The target was a bacterial CoA-binding domain-containing protein.

Target sequence: MSSDENIRSILQETKTIAVVGISHKPQRASHQVAKFLMEKGYTVIPVNPKYKEVLGETCYATLEDIPVAVDMVDCFRRSETIVPIAESAIKIGAKSLWMQLGVINEEAAAMAEAAGLKVVMDRCPKMEYFILKIER

Starting antibody Fv, numbered sequentially along each chain: VH: EVQLVESGGGLVQPGGSLRLSCAASGFRFLYYGYHWVRQAPGKGLEWVASINVFFDLKYYADSVKGRFTISADTSKNTAYLQMNSLRAEDTAVYYCARAKVTYPESVYFEYWGQGTLVTVSS VL: DIQMTQSPSSLSASVGDRVTITCRASQSIDSELAWYQQKPGKAPKLLIYSTDILQSGVPSRFSGSRSGTDFTLTISSLQPEDFATYYCQQEGDSDDLQITFGQGTKVEIK

Predicted complex (target, then binder):
Amino acid sequence: MSSDENIRSILQETKTIAVVGISHKPQRASHQVAKFLMEKGYTVIPVNPKYKEVLGETCYATLEDIPVAVDMVDCFRRSETIVPIAESAIKIGAKSLWMQLGVINEEAAAMAEAAGLKVVMDRCPKMEYFILKIER
Amino acid sequence: EVQLVESGGGLVQPGGSLRLSCAASGFRFLYYGYHWVRQAPGKGLEWVASINVFFDLKYYADSVKGRFTISADTSKNTAYLQMNSLRAEDTAVYYCARAKVTYPESVYFEYWGQGTLVTVSS
Amino acid sequence: DIQMTQSPSSLSASVGDRVTITCRASQSIDSELAWYQQKPGKAPKLLIYSTDILQSGVPSRFSGSRSGTDFTLTISSLQPEDFATYYCQQEGDSDDLQITFGQGTKVEIK
Repeated sequence: MSSDENIRSILQETKTIAVVGISHKPQRASHQVAKFLMEKGYTVIPVNPKYKEVLGETCYATLEDIPVAVDMVDCFRRSETIVPIAESAIKIGAKSLWMQLGVINEEAAAMAEAAGLKVVMDRCPKMEYFILKIER
Repeated sequence: EVQLVESGGGLVQPGGSLRLSCAASGFRFLYYGYHWVRQAPGKGLEWVASINVFFDLKYYADSVKGRFTISADTSKNTAYLQMNSLRAEDTAVYYCARAKVTYPESVYFEYWGQGTLVTVSS
Repeated sequence: DIQMTQSPSSLSASVGDRVTITCRASQSIDSELAWYQQKPGKAPKLLIYSTDILQSGVPSRFSGSRSGTDFTLTISSLQPEDFATYYCQQEGDSDDLQITFGQGTKVEIK
């Protein structure tokens, strides 16, 4: 399966996305990407211990605190910090781990893939949505 | 290899116009924002304008608002700076730089072109 | 608007010296800071982003740090190729992007 086919599959099949490291500031990429995903019909769950609410949604301190099933974990965090996030994504039964454009962690990717998750590194789901002409 | 090549500089009279180009190659154009930073002779760096190509977000320094317009053409992998109503204080080397658009979320100019000289003189 | 005061404006140093350059923000900021090196007739080069992360290919003698509103670039042992002008850069905390450079610090041979 090509990288584009993998990305297309994830974006078409995903319903619920946890956005880890989301900012409450409207000008930040994490906020804009989350807002876009909401507008396209994804259920977006903010995750950041700094906040109680982002974009009108309850913001959880950790992935484990989320009371519903999560399909995709979307990471806006430094590359060296992704392994613990991958561990949490596996623990909660996520189907994919998505590392943002500018975020690469090969160890986290290998760990998640070994546990059966689909992995995307160094890509933005908003950008891929338009590049691949995703229809939902 | 990553390249940013500025062009379009030259000598122009006050009140005149120039269009600068920044041709990008060796990377995916949409993954980056494009930024103009200028440097007057013997002076420091001054940010001029920024475009986040994918989000079509454009920002300008106060000194150029209303006179300069930043744009991009994704089919040509090129960013542009249209400079109108030029003044003597706009004389500078104009650099094009790129920055990641999603992470880190702050703007850091990770790669710069060679610059193009704009001289505004009567 | 947040103002950045870079100091010193110039300094003279010898090869092997430890060099420290400071940028001070006029108020506390959420945003991080970058450092650039510029040699005469050349474009600037990114050295450090996010306050303390070295850009790929930058020697480990360069480091960045923060204490409150003070951001510091340190060169632990100055080399001949490090004689250049250094600029700090940050963005403001406003909803409108406003990128600001420090005035620059010229590092010269003693």

All structures, and all judgments of whether a swap strengthened, weakened or preserved binding, were computed rather than measured.

The first candidate carried heavy-chain E105M in CDR-H3. Glu105 had rested against the target's Arg28 and hydrogen-bonded to the Ala29 and Ser30 backbone and the Ser30 side chain. The predicted interaction suffered greatly, and the starting design remained the reference. No reliable binding mode emerged. Methionine probably kept a long side chain in this polar site without replacing the carboxylate's hydrogen bonds.

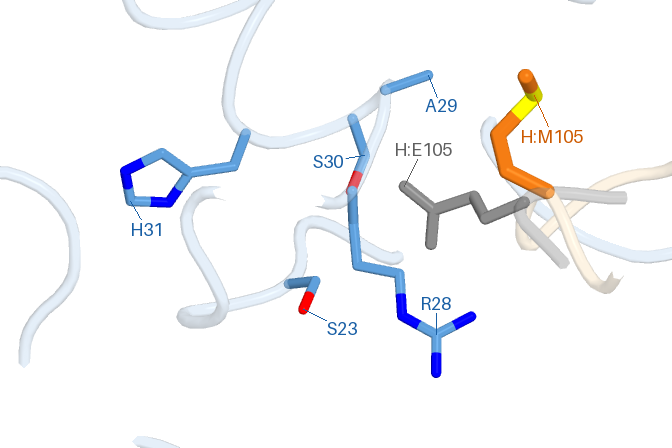
Heavy-chain E105M near the target's Arg28, Ala29 and Ser30, with the old side chain gray, the new one orange and target residues blue. Here and below, any dashes link polar atoms that lie close in one sampled model; only those that persist from model to model count as bonds in the text.

The next candidate combined heavy-chain R28G, F55I and Y103E. Heavy-chain Arg28 had no persistent contact, Phe55 touched the target's Val33 and Lys126, and Tyr103 lay against its Phe76, Arg77, Arg78 and Val103, hydrogen-bonding to the Arg78 and Leu101 backbone. Binding-wise, the variant was predicted to be severely impaired. In a shifted pose, Ile55 reached only the target's Gln32, Glu103 made neither hydrogen bond, and heavy-chain Thr102 lost its contacts. These combined losses may have been responsible.

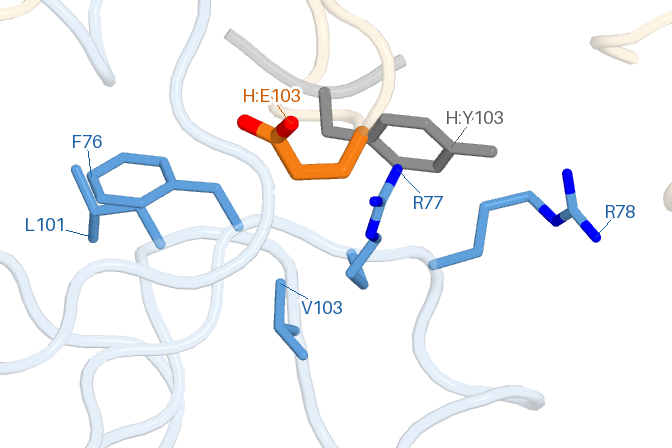
Heavy-chain Y103E near the target's Phe76, Arg77 and Val103, with the old binder overlaid on the new pose.

Heavy-chain F55S and E105Y were tried with light-chain S94T. Phe55 and Glu105 had the contacts described above, and the Ser94 backbone hydrogen-bonded to the target's Gln27. The mutant was expected to bind less avidly than the reference. The binder moved, and Tyr105 met the target's Ala29, Phe76 and Leu101 backbone, but Ser55 and Thr94 only grazed their partners. The new contacts apparently did not repay the lost packing and hydrogen bonds.

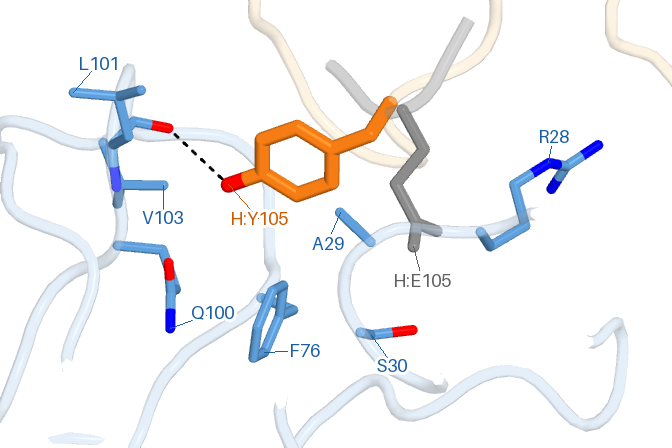
Heavy-chain E105Y near the target's Ala29, Phe76 and Leu101.

Heavy-chain Y31R was paired with E105G. Tyr31, in CDR-H1, had leaned on the target's Leu101 and Met127, while Glu105 engaged its Arg28 to Ser30. According to the prediction, the pair made the binder better at holding the target, and this candidate became the reference. Arg31 kept the contact with the target's Leu101 and formed a salt bridge with Asp122. Gly105 made little contact, but the pose changed and the heavy-chain Pro104 backbone hydrogen-bonded to the target's Arg28. The new charge pair, room for CDR-H3 to resettle, or both could have helped.

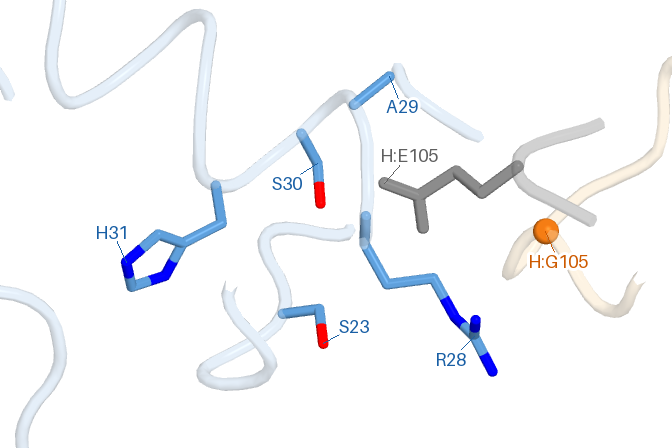
Heavy-chain E105G near the target's Arg28, Ala29 and Ser30.

Heavy-chain Y59F and P104A followed. Tyr59 had touched the target's Gln27, and Pro104 made the backbone bond to its Arg28. The modelled interaction suffered badly. Phe59 retained its contact, but Ala104 lost the bond, and heavy-chain Tyr103 let go of the target's Leu101 backbone and Val103. Proline restricts backbone rotation and may have held the loop in shape, although the missing Tyr59 hydroxyl could also have mattered.

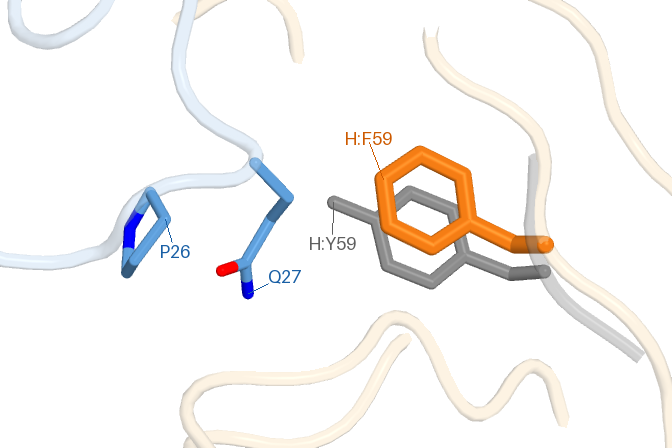
Heavy-chain Y59F near the target's Pro26 and Gln27.

Heavy-chain F54V was tested alone. Phe54, in CDR-H2, had lain against Lys126 and Met127 on a target helix. Predicted binding was heavily impaired. Val54 still touched the target's Met127 and bonded through its backbone to Lys126, but the binder shifted and heavy-chain Tyr103 lost its hydrogen bond. A short, branched side chain probably could not cover the helix as the broad ring had.

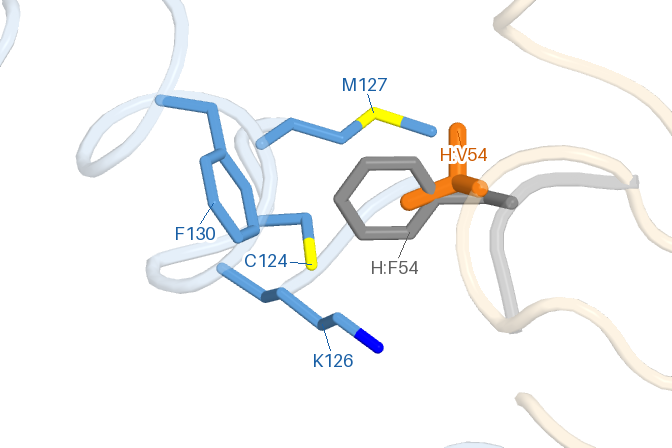
Heavy-chain F54V near the target's Lys126 and Met127.

Another candidate joined heavy-chain Y103D and S106K. Tyr103 had contacted the target's Phe76, Arg77, Val103 and Leu101 backbone, whereas Ser106 only brushed its Arg28. The mutant was expected to bind far less avidly than the reference. In an altered pose, Asp103 bridged to the target's Arg28 and hydrogen-bonded to Ala29 and Ser30, while Lys106 sat beside the like-charged Arg78. Light-chain Glu91 lost its own salt bridge to that Arg28. Repulsion and displaced contacts plausibly outweighed the new bonds.

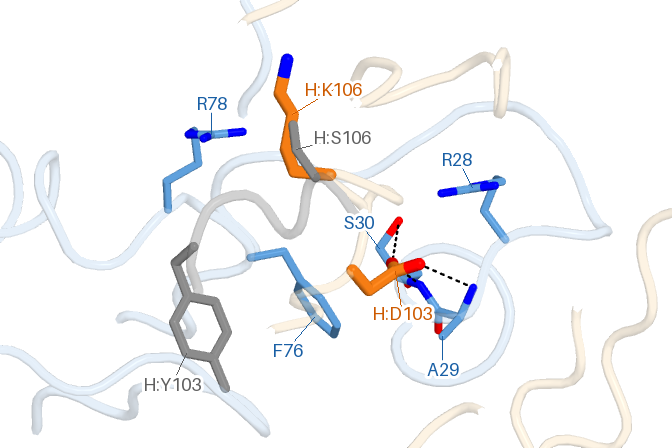
Heavy-chain Y103D and S106K near the target's Arg28, Ser30 and Arg78, with the old binder overlaid on the new pose.

Heavy-chain R31Y, Y103S and P104D were then combined. Arg31 had paired with the target's Asp122, Tyr103 lay by its Phe76, Arg77 and Val103, and Pro104 bonded to its Arg28. By the prediction, the binder became much worse at holding the target. Tyr31 regained the target's Met127 but lacked the salt bridge, Ser103 reached Arg77 and the Arg78 backbone, and Asp104 kept the backbone bond. Losing the charge pair or proline's rigidity may have hurt, but no swap was isolated.

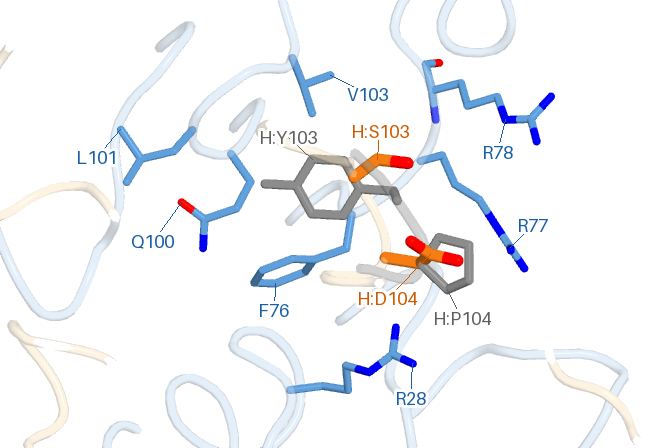
Heavy-chain Y103S and P104D near the target's Arg28, Arg77 and Arg78.

Heavy-chain P104A and S106N were tried with light-chain G92T. Beside Pro104's bond to the target's Arg28, Ser106 and Gly92 had only glancing contacts, with its Arg28 and Lys25 respectively. The computed interaction suffered greatly. The pose moved, all the new residues made only faint contact, and the backbone bond disappeared. As in the earlier P104A candidate, heavy-chain Tyr103 also lost its hydrogen bond, again suggesting that proline organized the loop.

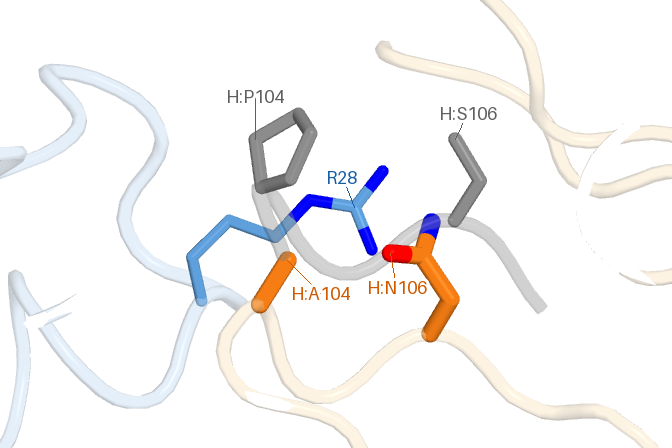
Heavy-chain P104A and S106N near the target's Arg28.

Heavy-chain A99E changed a residue at the base of CDR-H3 with no lasting target contact. Binding-wise, the variant was predicted to be improved, and it became the reference. Glu99 did not reach the target either, but heavy-chain Leu57 now touched the target's Gln27, and the Gly105 backbone hydrogen-bonded to the target's Arg28. The effect was presumably indirect, through loop shape or longer-range attraction to this basic surface.

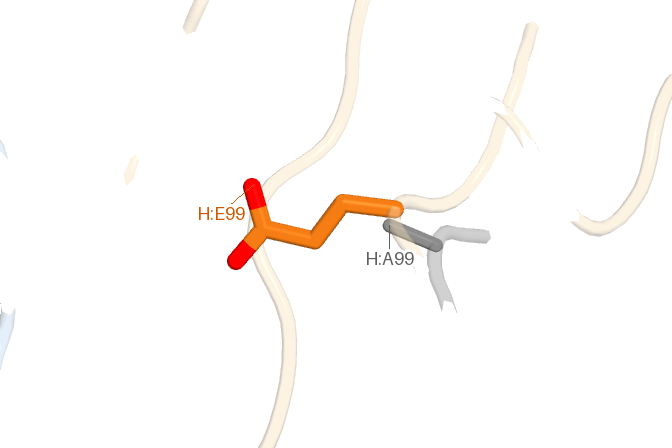
Heavy-chain A99E, with no target residue close enough to be drawn.

Light-chain G92R and L97R altered CDR-L3, where Gly92 and Leu97 had skimmed the target's Lys25 and Gln27, respectively. The mutant was expected to bind much less avidly than the reference. Neither arginine found a stable partner, and the binder shifted, separating heavy-chain Arg31 and Phe55 from the target's Leu101 and Val33. Added positive charge probably suited the loop bearing the target's Lys25 and Arg28 poorly.

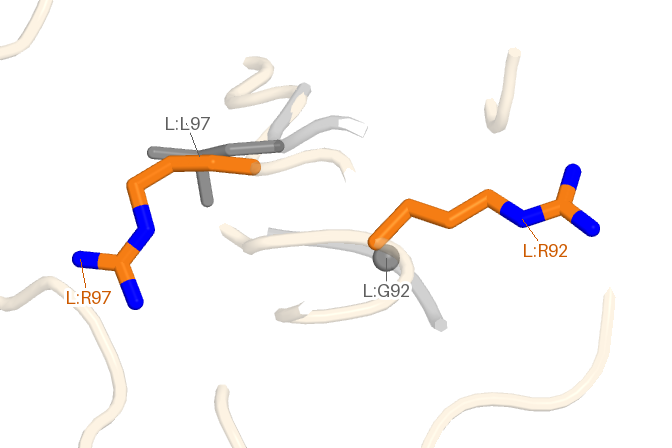
Light-chain G92R and L97R, with the old binder overlaid on the new pose and no target residue close enough to be drawn.

The same lightly engaged light-chain positions next received G92L and L97F. According to the prediction, the binder was about as good as before at holding the target, and the reference was retained. Leu92 made no steady contact. Phe97 and light-chain Glu91 engaged the target's Gln27, while light-chain Ser94 and Asp95 lost their contacts with its Gln27 and Pro26. Gains and losses seemed to cancel, implicating charge more than bulk in the arginine result.

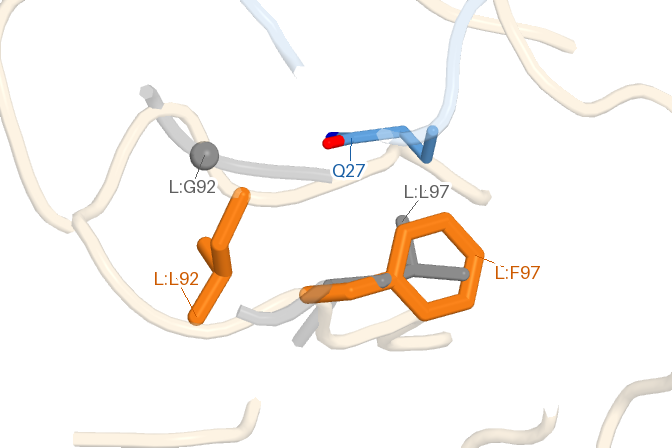
Light-chain L97F and G92L near the target's Gln27.

Light-chain E91D was paired with G92S. Glu91 had formed a salt bridge with the target's Arg28, and Gly92 lay just within reach of its Lys25. The predicted interaction was essentially unaffected, so neither swap was kept. Asp91 preserved the bridge, and the Ser92 backbone hydrogen-bonded to the target's Lys25. The negative charge appeared to matter more than side-chain length.

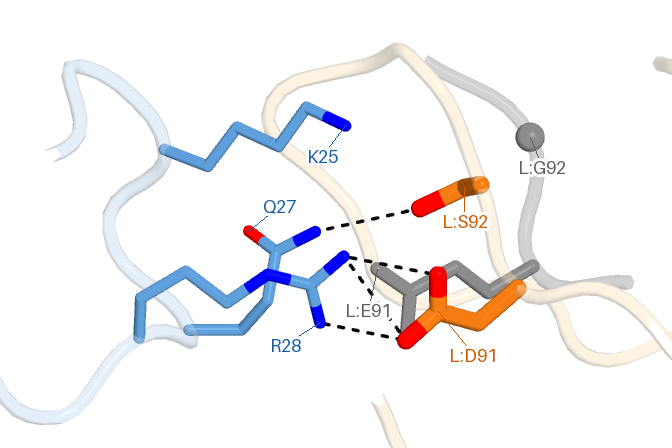
Light-chain E91D and G92S near the target's Lys25, Gln27 and Arg28.

Heavy-chain L30I and F54E were combined with light-chain S94R. Leu30 had grazed the target's Met127, Phe54 covered its Lys126 and Met127, and Ser94 bonded to its Gln27. Modelled binding was severely impaired. Ile30 made no steady contact, Glu54 traded packing for a salt bridge with the target's Lys126, and Arg94 lost the hydrogen bond and sat near the target's Lys25. An exposed charge pair was probably a poor substitute for the ring, and the arginine may have added repulsion.

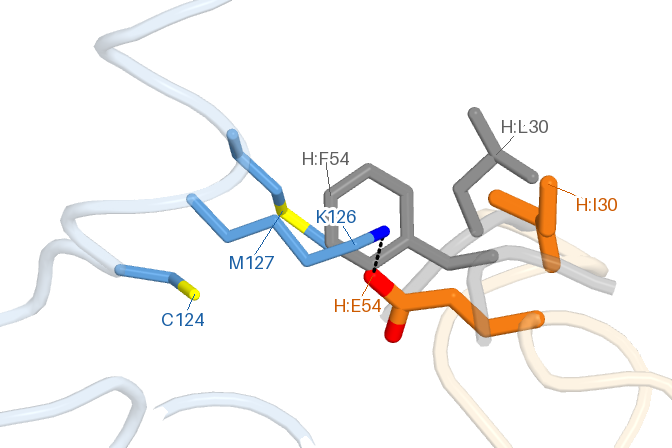
Heavy-chain F54E and L30I near the target's Lys126 and Met127.

Heavy-chain Y103G and S106V were tried with light-chain S31T. Tyr103 had contacted the target's Phe76, Arg77, Val103 and Leu101 backbone, while Ser106 and Ser31 only brushed its Arg28 and Lys25, respectively. The mutant was expected to bind more avidly, and it became the reference. Gly103 and Val106 touched the target lightly and Thr31 had no steady contact, but heavy-chain Pro104 now rested on the target's Arg77 and Arg78. Glycine may have allowed a closer loop conformation than glutamate, aspartate or serine had, although its contribution was not isolated.

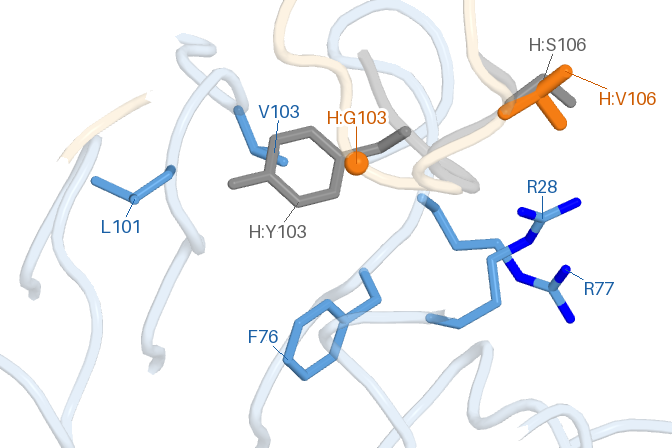
Heavy-chain Y103G and S106V near the target's Arg28, Phe76 and Arg77, with the old binder overlaid on the new pose.

This was the best design overall, carrying heavy-chain Y31R, A99E, Y103G, E105G and S106V and light-chain S31T. Its interface was modelled with confidence, and its predicted binding far exceeded that of the starting design.

Final sequence: VH: EVQLVESGGGLVQPGGSLRLSCAASGFRFLRYGYHWVRQAPGKGLEWVASINVFFDLKYYADSVKGRFTISADTSKNTAYLQMNSLRAEDTAVYYCAREKVTGPGVVYFEYWGQGTLVTVSS VL: DIQMTQSPSSLSASVGDRVTITCRASQSIDTELAWYQQKPGKAPKLLIYSTDILQSGVPSRFSGSRSGTDFTLTISSLQPEDFATYYCQQEGDSDDLQITFGQGTKVEIK

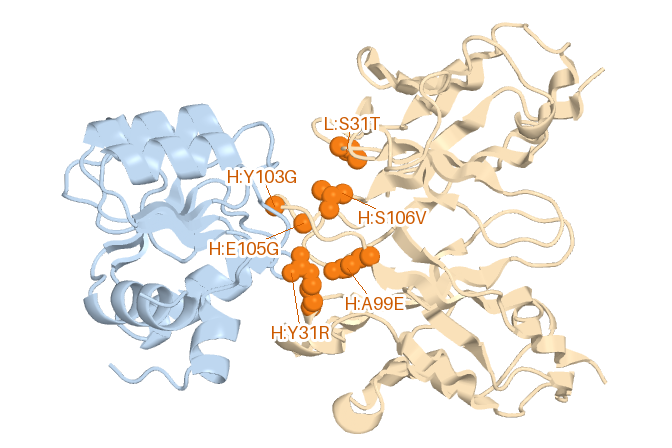
The whole final complex, with the target pale blue, the binder pale orange and side chains that differ from the start as orange spheres.

Overall, the predictions favored nonpolar packing combined with matched charges. Heavy-chain Phe54 and Phe55 covered the target's Lys126, Met127 and Val33, with the clearest case for a large ring at position 54. Heavy-chain Arg31 paired with the target's Asp122. In CDR-H3, the favored arrangement was Pro104 between two glycines, lying against the target's Arg77 and Arg78, with Glu99 acting indirectly. On the light chain, either acidic residue served at position 91 opposite the target's Arg28, while Asp30 and Asp93 paired with its Lys50 and Lys25. The predictions disfavored replacing heavy-chain Phe54 or Pro104, placing methionine at heavy-chain position 105, and adding positive charge near the target's Lys25, Arg28 or Arg78, although several of these lessons rested on combined swaps.